# A nanobody on a Fusobacterium DUF4907 protein

The surface this nanobody covers is a patch of β-strands and neighboring loops on a DUF4907 domain-containing protein from Fusobacterium. Every structure and verdict below comes from a prediction model, with no laboratory measurement behind it.

Target, possibly one domain of the protein: MKKILGILTLGAILLGCNNQKVKEYQGVYTYGHEVRIFQDTKSNQGYWLYSDDDTLESLNRKLREEIETKGAVYPEVKLIIKGIDEGKATNGLAEPNDRKMKVIEYRIIDK

Starting nanobody: QVQLVESGGGSVQAGGSLRLSCAASGTIDSINTLGWFRQAPGKEREGVAALLRGFGLTYYADSVKGRFTVSLDNAKNTVYLQMNSLKPEDTALYYCAAAKRFIPRLIEPSEVDYWGQGTQVTVSA

The predicted pose of the binder on its target:
């Protein structure tokens, strides 16, 4: 079967907006009520995460289940992300955040 | 390194107000969560308020909600705690705290990377 990862990565590049590069980031993603914050381990820079498709939503759904069934408070997960650093936030939940990242794909880092 | 220096503590009668300040200096760009703790004599240090830098999110202990407000002046690198409607139970040594991580809740003491020296708040009946 053709690799969805490769297609998604190539698709983003092929469809890509000019001047934006997909790069790899490693860090900690925190999810919860009005929180979608990823902190890059190397730079300590924070990003509000989103995706154009259901890529990030699959992770958010898993973390929401931890909130609802296990009483987790702002669950955290370590990720490797292929994403695009877009700078200024433009969506409502990210509005006070000046920096936003579009997630192309992610991998959960096993502890 | 980051240095945190608190000021604004003092004595006040119940019902009064105080504003604490915490001036941050050093490598402050590495700081992403700021907050206040307090410790009354014979008690454990407890989180009072927290603020996420750059995201405009704040968090408070239930005992101070509606009375205390945490804020940040980025131009002055100073975090404030406005304390209104003070009660004798608010008497404590108040500490400014900073963490490198984004912590969207009250900070736990083990998560703090830098502590201030503390400033005393005393509320008399």
């Amino acid at each position: 079967m053709k690799k969805i990862l490769g297609i998604l990565t190539l698709g983003a590049i092929l469809l890509g907006c000019n001047n934006q590069k997909v790069k790899e980031y490693q860090g900690v993603y925190t999810y919860g009520h009005e929180v979608r914050i990823f902190q890059d381990t190397k730079s300590n820079q924070g990003y509000w995460l989103y995706s154009d498709d259901d890529t990030l939503e699959s992770l958010n759904r898993k973390l929401r289940e931890e909130i609802e069934t296990k009483g987790a408070v702002y669950p955290e997960v370590k990720l490797i992300i292929k994403g695009i650093d877009e700078g200024k936030a433009t969506n409502g939940l990210a509005e006070p955040n000046d920096r936003k990242m579009k997630v192309i794909e992610y991998r959960i880092i096993d502890k | 390194q980051v240095q945190l220096v608190e000021s604004g503590g003092g004595s006040v009668q119940a019902g009064g107000s105080l504003r604490l300040s915490c001036a941050a200096s050093g490598t402050i760009d590495s700081i992403n969560t700021l907050g206040w703790f307090r410790q009354a004599p014979g008690k454990e240090r407890e989180g009072v308020a927290a603020l996420l830098r750059g995201f405009g999110l704040t968090y408070y202990a239930d005992s101070v909600k509606g009375r205390f407000t945490v804020s940040l002046d980025n131009a002055k690198n100073t975090v404030y705690l406005q304390m209104n409607s003070l009660k004798p139970e608010d008497t404590a040594l108040y500490y400014c705290a900073a963490a490198k991580r984004f912590i969207p809740r009250l900070i736990e003491p083990s998560e703090v990377d830098y502590w201030g020296q503390g400033t005393q708040v005393t509320v008399s009946a």

Numbering is sequential along each chain, with no antibody scheme. Swaps are always in the binder, and each step is compared with the incumbent, the best design so far.

## Where CDR2 and CDR3 meet the target

What does L57I+K100T+R101K do? Binder Leu57 grazes the target's Glu34, Lys100 hydrogen-bonds through its backbone to target Gln39, and Arg101 forms a salt bridge with target Glu76.

Computed binding goes up, and this design becomes the incumbent. Ile57 rests against the target's Trp48, Thr100 keeps the backbone bond, and Lys101 only brushes Gln39 and Glu76. The new hydrophobic contact may outweigh the lost salt bridge, but no swap is tested alone.

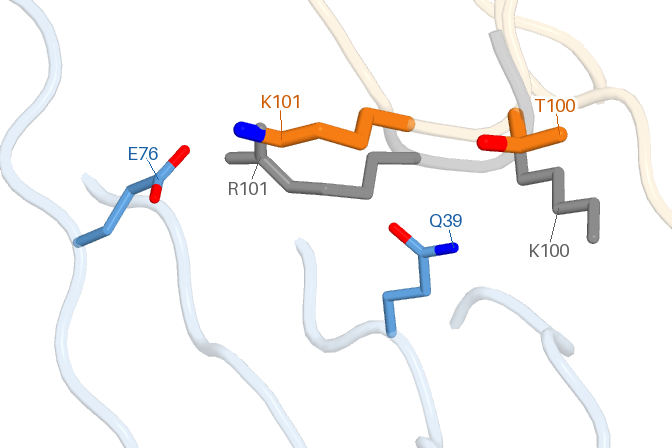
R101K and K100T near Gln39 and Glu76, with old side chains gray, new ones orange and target residues blue. Here and below, any dashes link polar atoms that lie close in one sampled model; the text counts only contacts that most of the models share.

How does I57F fare, replacing the isoleucine that lies against the target's Trp48?

The modelled interface deteriorates sharply, and the binder has no reliable placement. The space beside Trp48 probably suits a compact branched side chain better than a rigid ring.

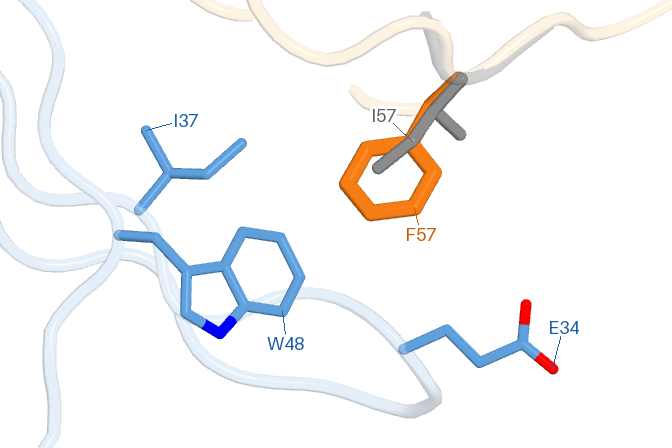
I57F overlaid on the incumbent's pose, with target Glu34, Ile37 and Trp48.

Does G56N matter, given that binder Gly56 has no consistent contact with the target?

The score is essentially level, so the incumbent stays. Asn56 just reaches the target's Glu95, apparently too lightly to contribute.

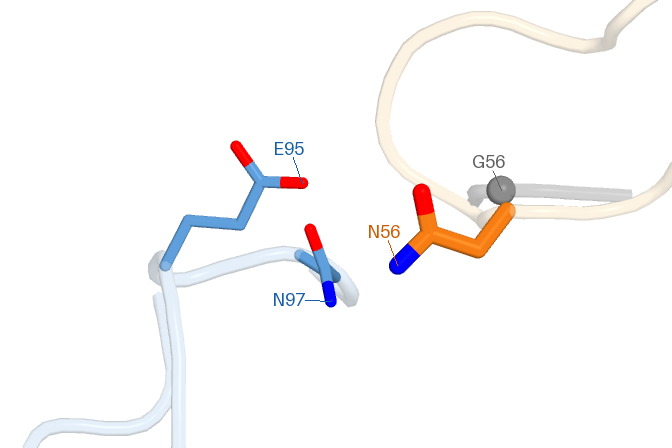
G56N with target Glu95 and Asn97.

## The strand face and its bordering loops

What follows from L52F+F55G+K101R? Binder Leu52 skims the target's Ile37, Phe55 sits against Ile37, Gly46, Tyr47, Trp48 and Asp98, and Lys101 brushes Gln39 and Glu76.

Computed binding falls steeply, leaving no dependable pose. Removing the broadly packed Phe55 ring is a plausible cause, though the other swaps may share the blame.

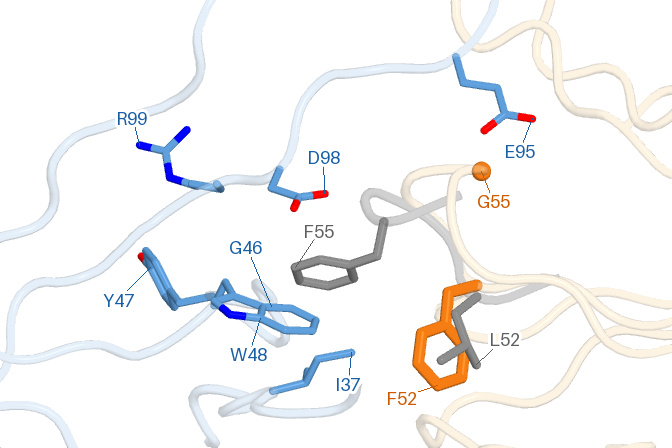
F55G and L52F overlaid on the incumbent's pose, near target Ile37, Trp48 and Asp98.

What about I57V+P104R, where binder Ile57 meets the target's Trp48 and Pro104 nestles against its Thr30, Val35 and Tyr74?

This pair is far inferior by the score, and its position on the target is uncertain. Valine shortens the reach toward Trp48, while arginine replaces a small, loop-stiffening ring with a long charged chain. Either could be responsible.

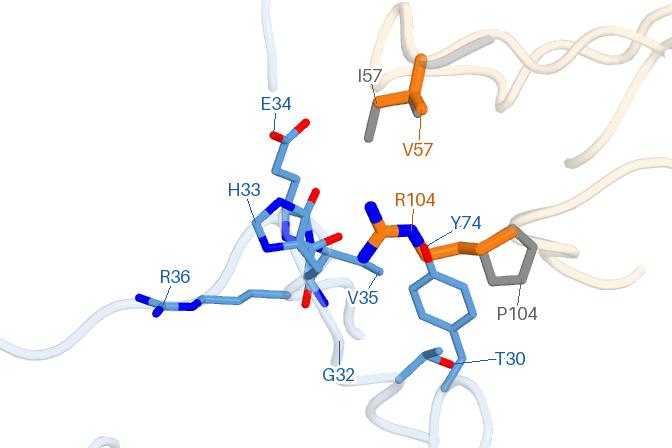
P104R and I57V overlaid on the incumbent's pose, near target Thr30, Val35 and Tyr74.

Where does D29L+L51G+G54R lead? Binder Asp29 makes a backbone hydrogen bond to the target's Asn44, Leu51 has no lasting contact, and Gly54 lies lightly against target Pro96, Asn97 and Asp98.

The modelled interface deteriorates badly, with no trustworthy arrangement. Arginine may crowd the target loop, or losing Leu51 may loosen the base of CDR2.

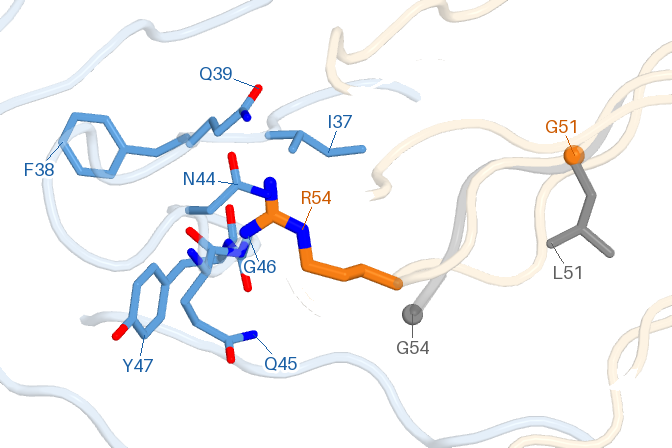
G54R and L51G overlaid on the incumbent's pose, near target Ile37, Gln39 and Asn44.

What is the effect of F55W+P104K, which changes the binder's ring beside target Ile37 and Trp48 and its proline beside target Val35 and Tyr74?

Computed binding goes down a long way, and the docking is unresolved. Tryptophan may be too large, or lysine ill suited to a mostly nonpolar patch.

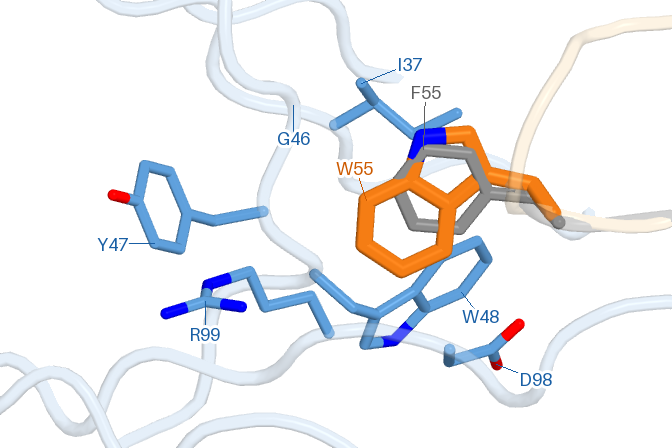
F55W overlaid on the incumbent's pose, near target Ile37, Tyr47 and Trp48.

How does G54L+F55I+G56L compare? Binder Gly54 grazes the target's Pro96 to Asp98 loop, Phe55 covers the neighboring strands, and Gly56 has no regular partner.

By the score it is greatly inferior, with no credible pose. Added hydrophobicity may be no substitute for a flat ring flanked by flexible glycines.

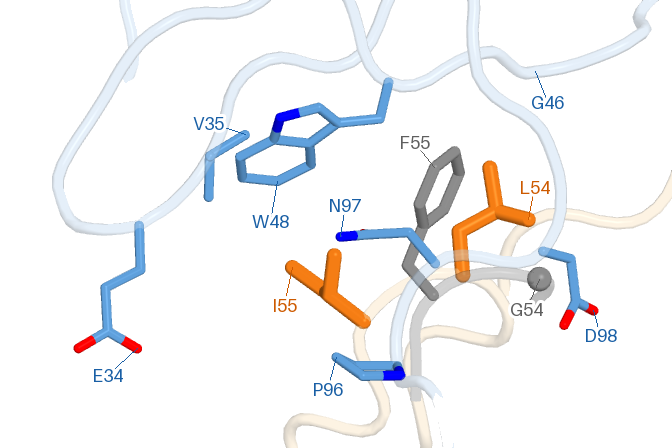
F55I and G54L near target Trp48, Pro96 and Asp98.

## Around the target's Gln39 and Asn44

What comes of D29S+K101R, given binder Asp29's backbone bond to target Asn44 and Lys101's faint contact with target Gln39 and Glu76?

The modelled interface improves, and both swaps enter the incumbent. Ser29 only grazes Asn44, while Arg101 restores the salt bridge with Glu76. That pairing may help, but the first step gained while losing it, so serine could matter as much.

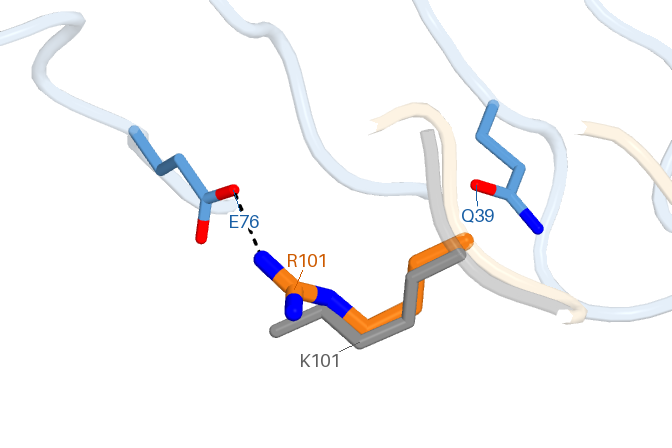
K101R with target Gln39 and Glu76.

How does L52V+R101I+F102Y turn out? Binder Leu52 skims the target's Ile37, and Arg101 pairs with its Glu76. Phe102 lies on target Ile37, Gln39 and Gly46, with a backbone hydrogen bond to Gln39.

Computed binding drops heavily, and no pose is convincing. Isoleucine cannot form the salt bridge, and tyrosine's hydroxyl may lack room, but the effects cannot be separated.

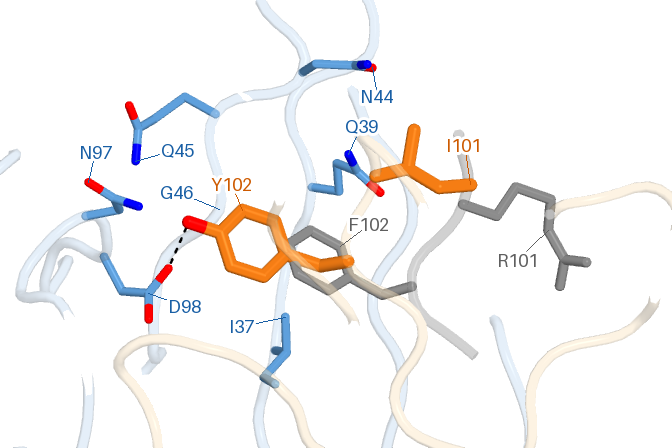
F102Y and R101I near target Ile37, Gln39 and Gly46.

And F102Y+P104T, altering the binder's contacts with target Ile37, Gln39 and Gly46 and with target Thr30, Val35 and Tyr74?

The design is far inferior by the score and cannot be placed reliably. Tyrosine at 102 is shared with the previous step, which makes it suspect, although losing proline could also relax CDR3.

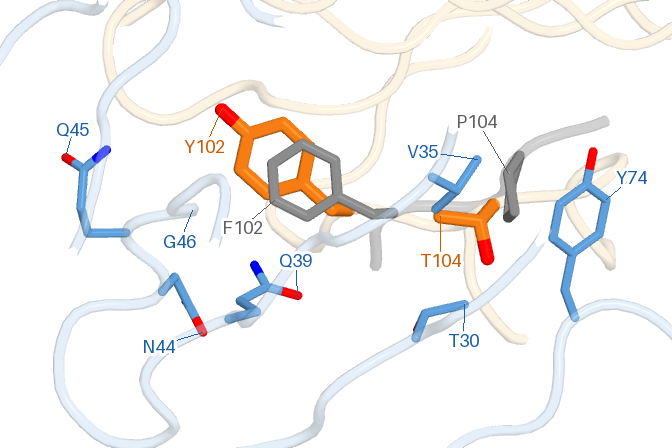
F102Y and P104T near target Val35, Gln39 and Tyr74.

What happens with N32Q+F102N? Binder Asn32 hydrogen-bonds to the backbone of target Asn44, and Phe102 covers target Ile37, Gln39 and Gly46.

The modelled interface deteriorates severely, leaving the pose in doubt. Glutamine may overshoot the hydrogen bond, and asparagine offers much less packing surface than phenylalanine.

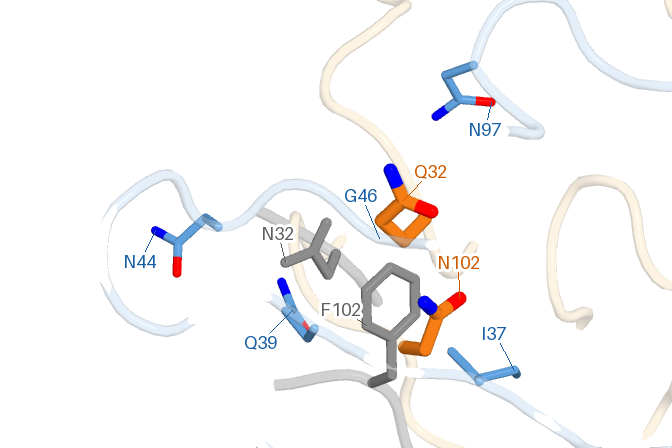
F102N and N32Q near target Ile37, Gln39 and Asn44.

## The CDR1 and CDR2 side of the interface

What does I31S+G54A bring? Binder Ile31 brushes the target's Asn44, and Gly54 now shares a backbone-to-backbone hydrogen bond with target Asp98.

Computed binding goes down sharply, with no settled pose. Even a methyl group at 54 might disturb so close an approach, though the serine could contribute.

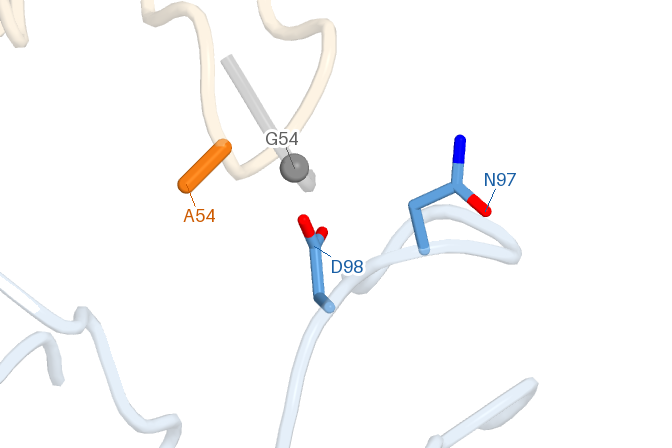
G54A with target Asn97 and Asp98.

What is the result of F55N, at the binder ring lying on target Ile37, Gly46, Tyr47 and Trp48?

It is far inferior by the score, and the binder's placement becomes unreliable. This lone swap shows that position 55 matters, probably because a small polar amide cannot replace the ring's broad packing.

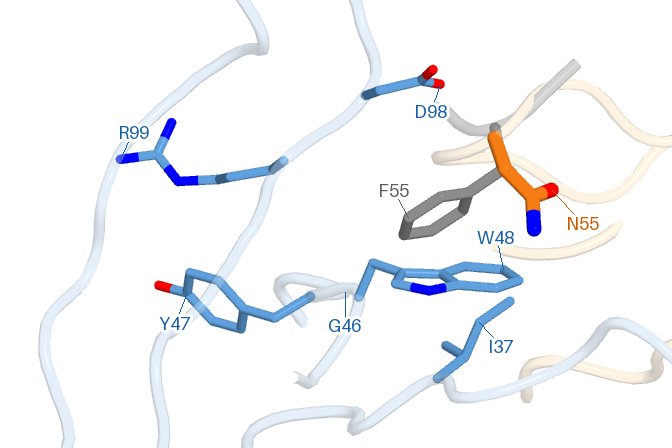
F55N overlaid on the incumbent's pose, near target Ile37, Tyr47 and Trp48.

How does I31T fare, at a binder residue that only brushes the target's Asn44?

The modelled interface improves greatly, and this design becomes the incumbent. Thr31 makes no consistent target contact, and binder Ser30 loses a backbone hydrogen bond to Asn44, so the contacts do not explain the gain. Threonine may favor a better CDR1 shape.

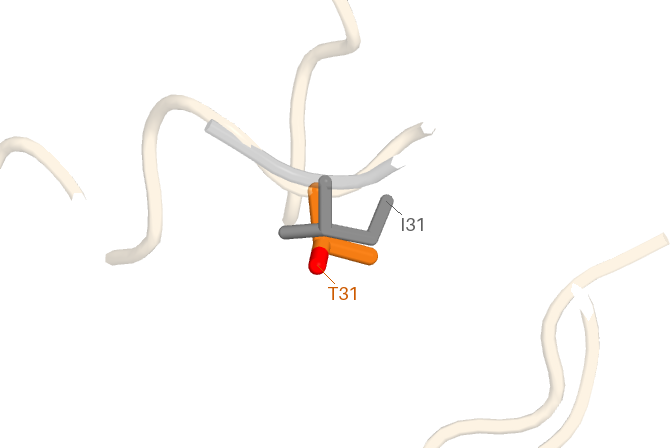
I31T, with no target residue near enough to be drawn.

## The binder's contacts around target Ile37

What does L52P+F55V+G56R do? Binder Leu52 skims the target's Ile37, Phe55 spans Ile37, Gly46, Tyr47, Trp48 and Asp98, and Gly56 has no steady partner.

Computed binding falls a long way, and no reliable pose emerges. The loss of Phe55 may suffice, and proline could also distort CDR2.

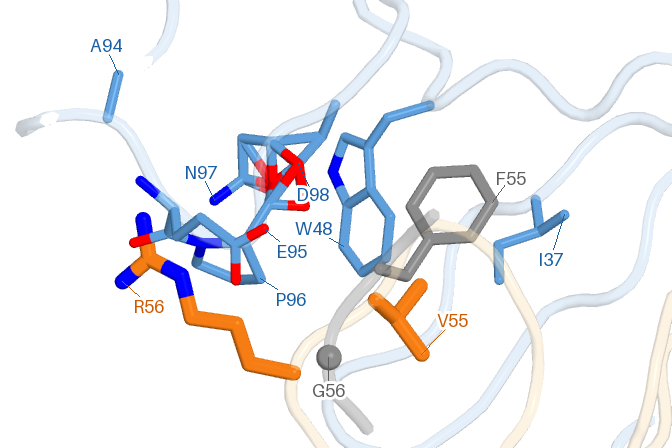
F55V and G56R overlaid on the incumbent's pose, near target Ile37, Trp48 and Glu95.

What about I57V+F102Q, with binder Ile57 against target Trp48 and Phe102 against target Ile37, Gln39 and Gly46?

The variant is much inferior by the score, its docking uncertain. Both swaps remove nonpolar surface, a likely cost, although neither is isolated.

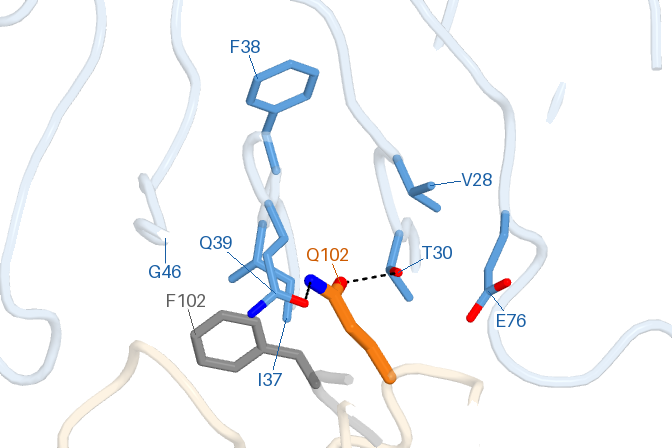
F102Q near target Ile37, Gln39 and Gly46.

## What this target wants

The best design carries D29S+I31T+L57I+K100T, with Arg101 back as it began. It is far superior to the start by the score, and its interface is predicted with confidence.

Best nanobody: QVQLVESGGGSVQAGGSLRLSCAASGTISSTNTLGWFRQAPGKEREGVAALLRGFGITYYADSVKGRFTVSLDNAKNTVYLQMNSLKPEDTALYYCAAATRFIPRLIEPSEVDYWGQGTQVTVSA

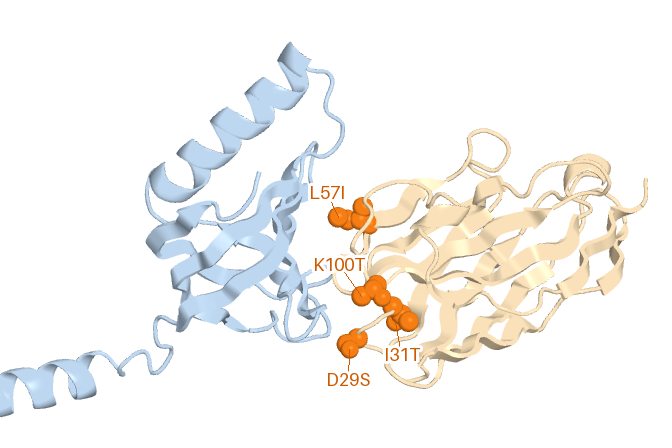
The whole complex, with the target pale blue, the binder pale orange and side chains that differ from the start as orange spheres.

The predictions favor two binder phenylalanines on the strand face: Phe55 over target Ile37, Gly46, Tyr47, Trp48 and Asp98, and Phe102 over Ile37, Gln39 and Gly46. Beside them, they favor isoleucine at 57 against target Trp48 and proline at 104 against target Thr30, Val35 and Tyr74.

Hydrogen bonds complete the modelled interface. The backbones of binder Thr100 and Phe102 bond to target Gln39, while Asn32 and, in this design, the backbone of Ser29 bond to target Asn44. Threonine is favored at 31 despite making no steady contact. Arg101's salt bridge is not among the final design's main contacts.

The predictions argue against a polar amide at 55 and a phenylalanine at 57, each tested alone. They also discourage replacing Gly54, Phe102 or Pro104, although that evidence comes entirely from combined swaps.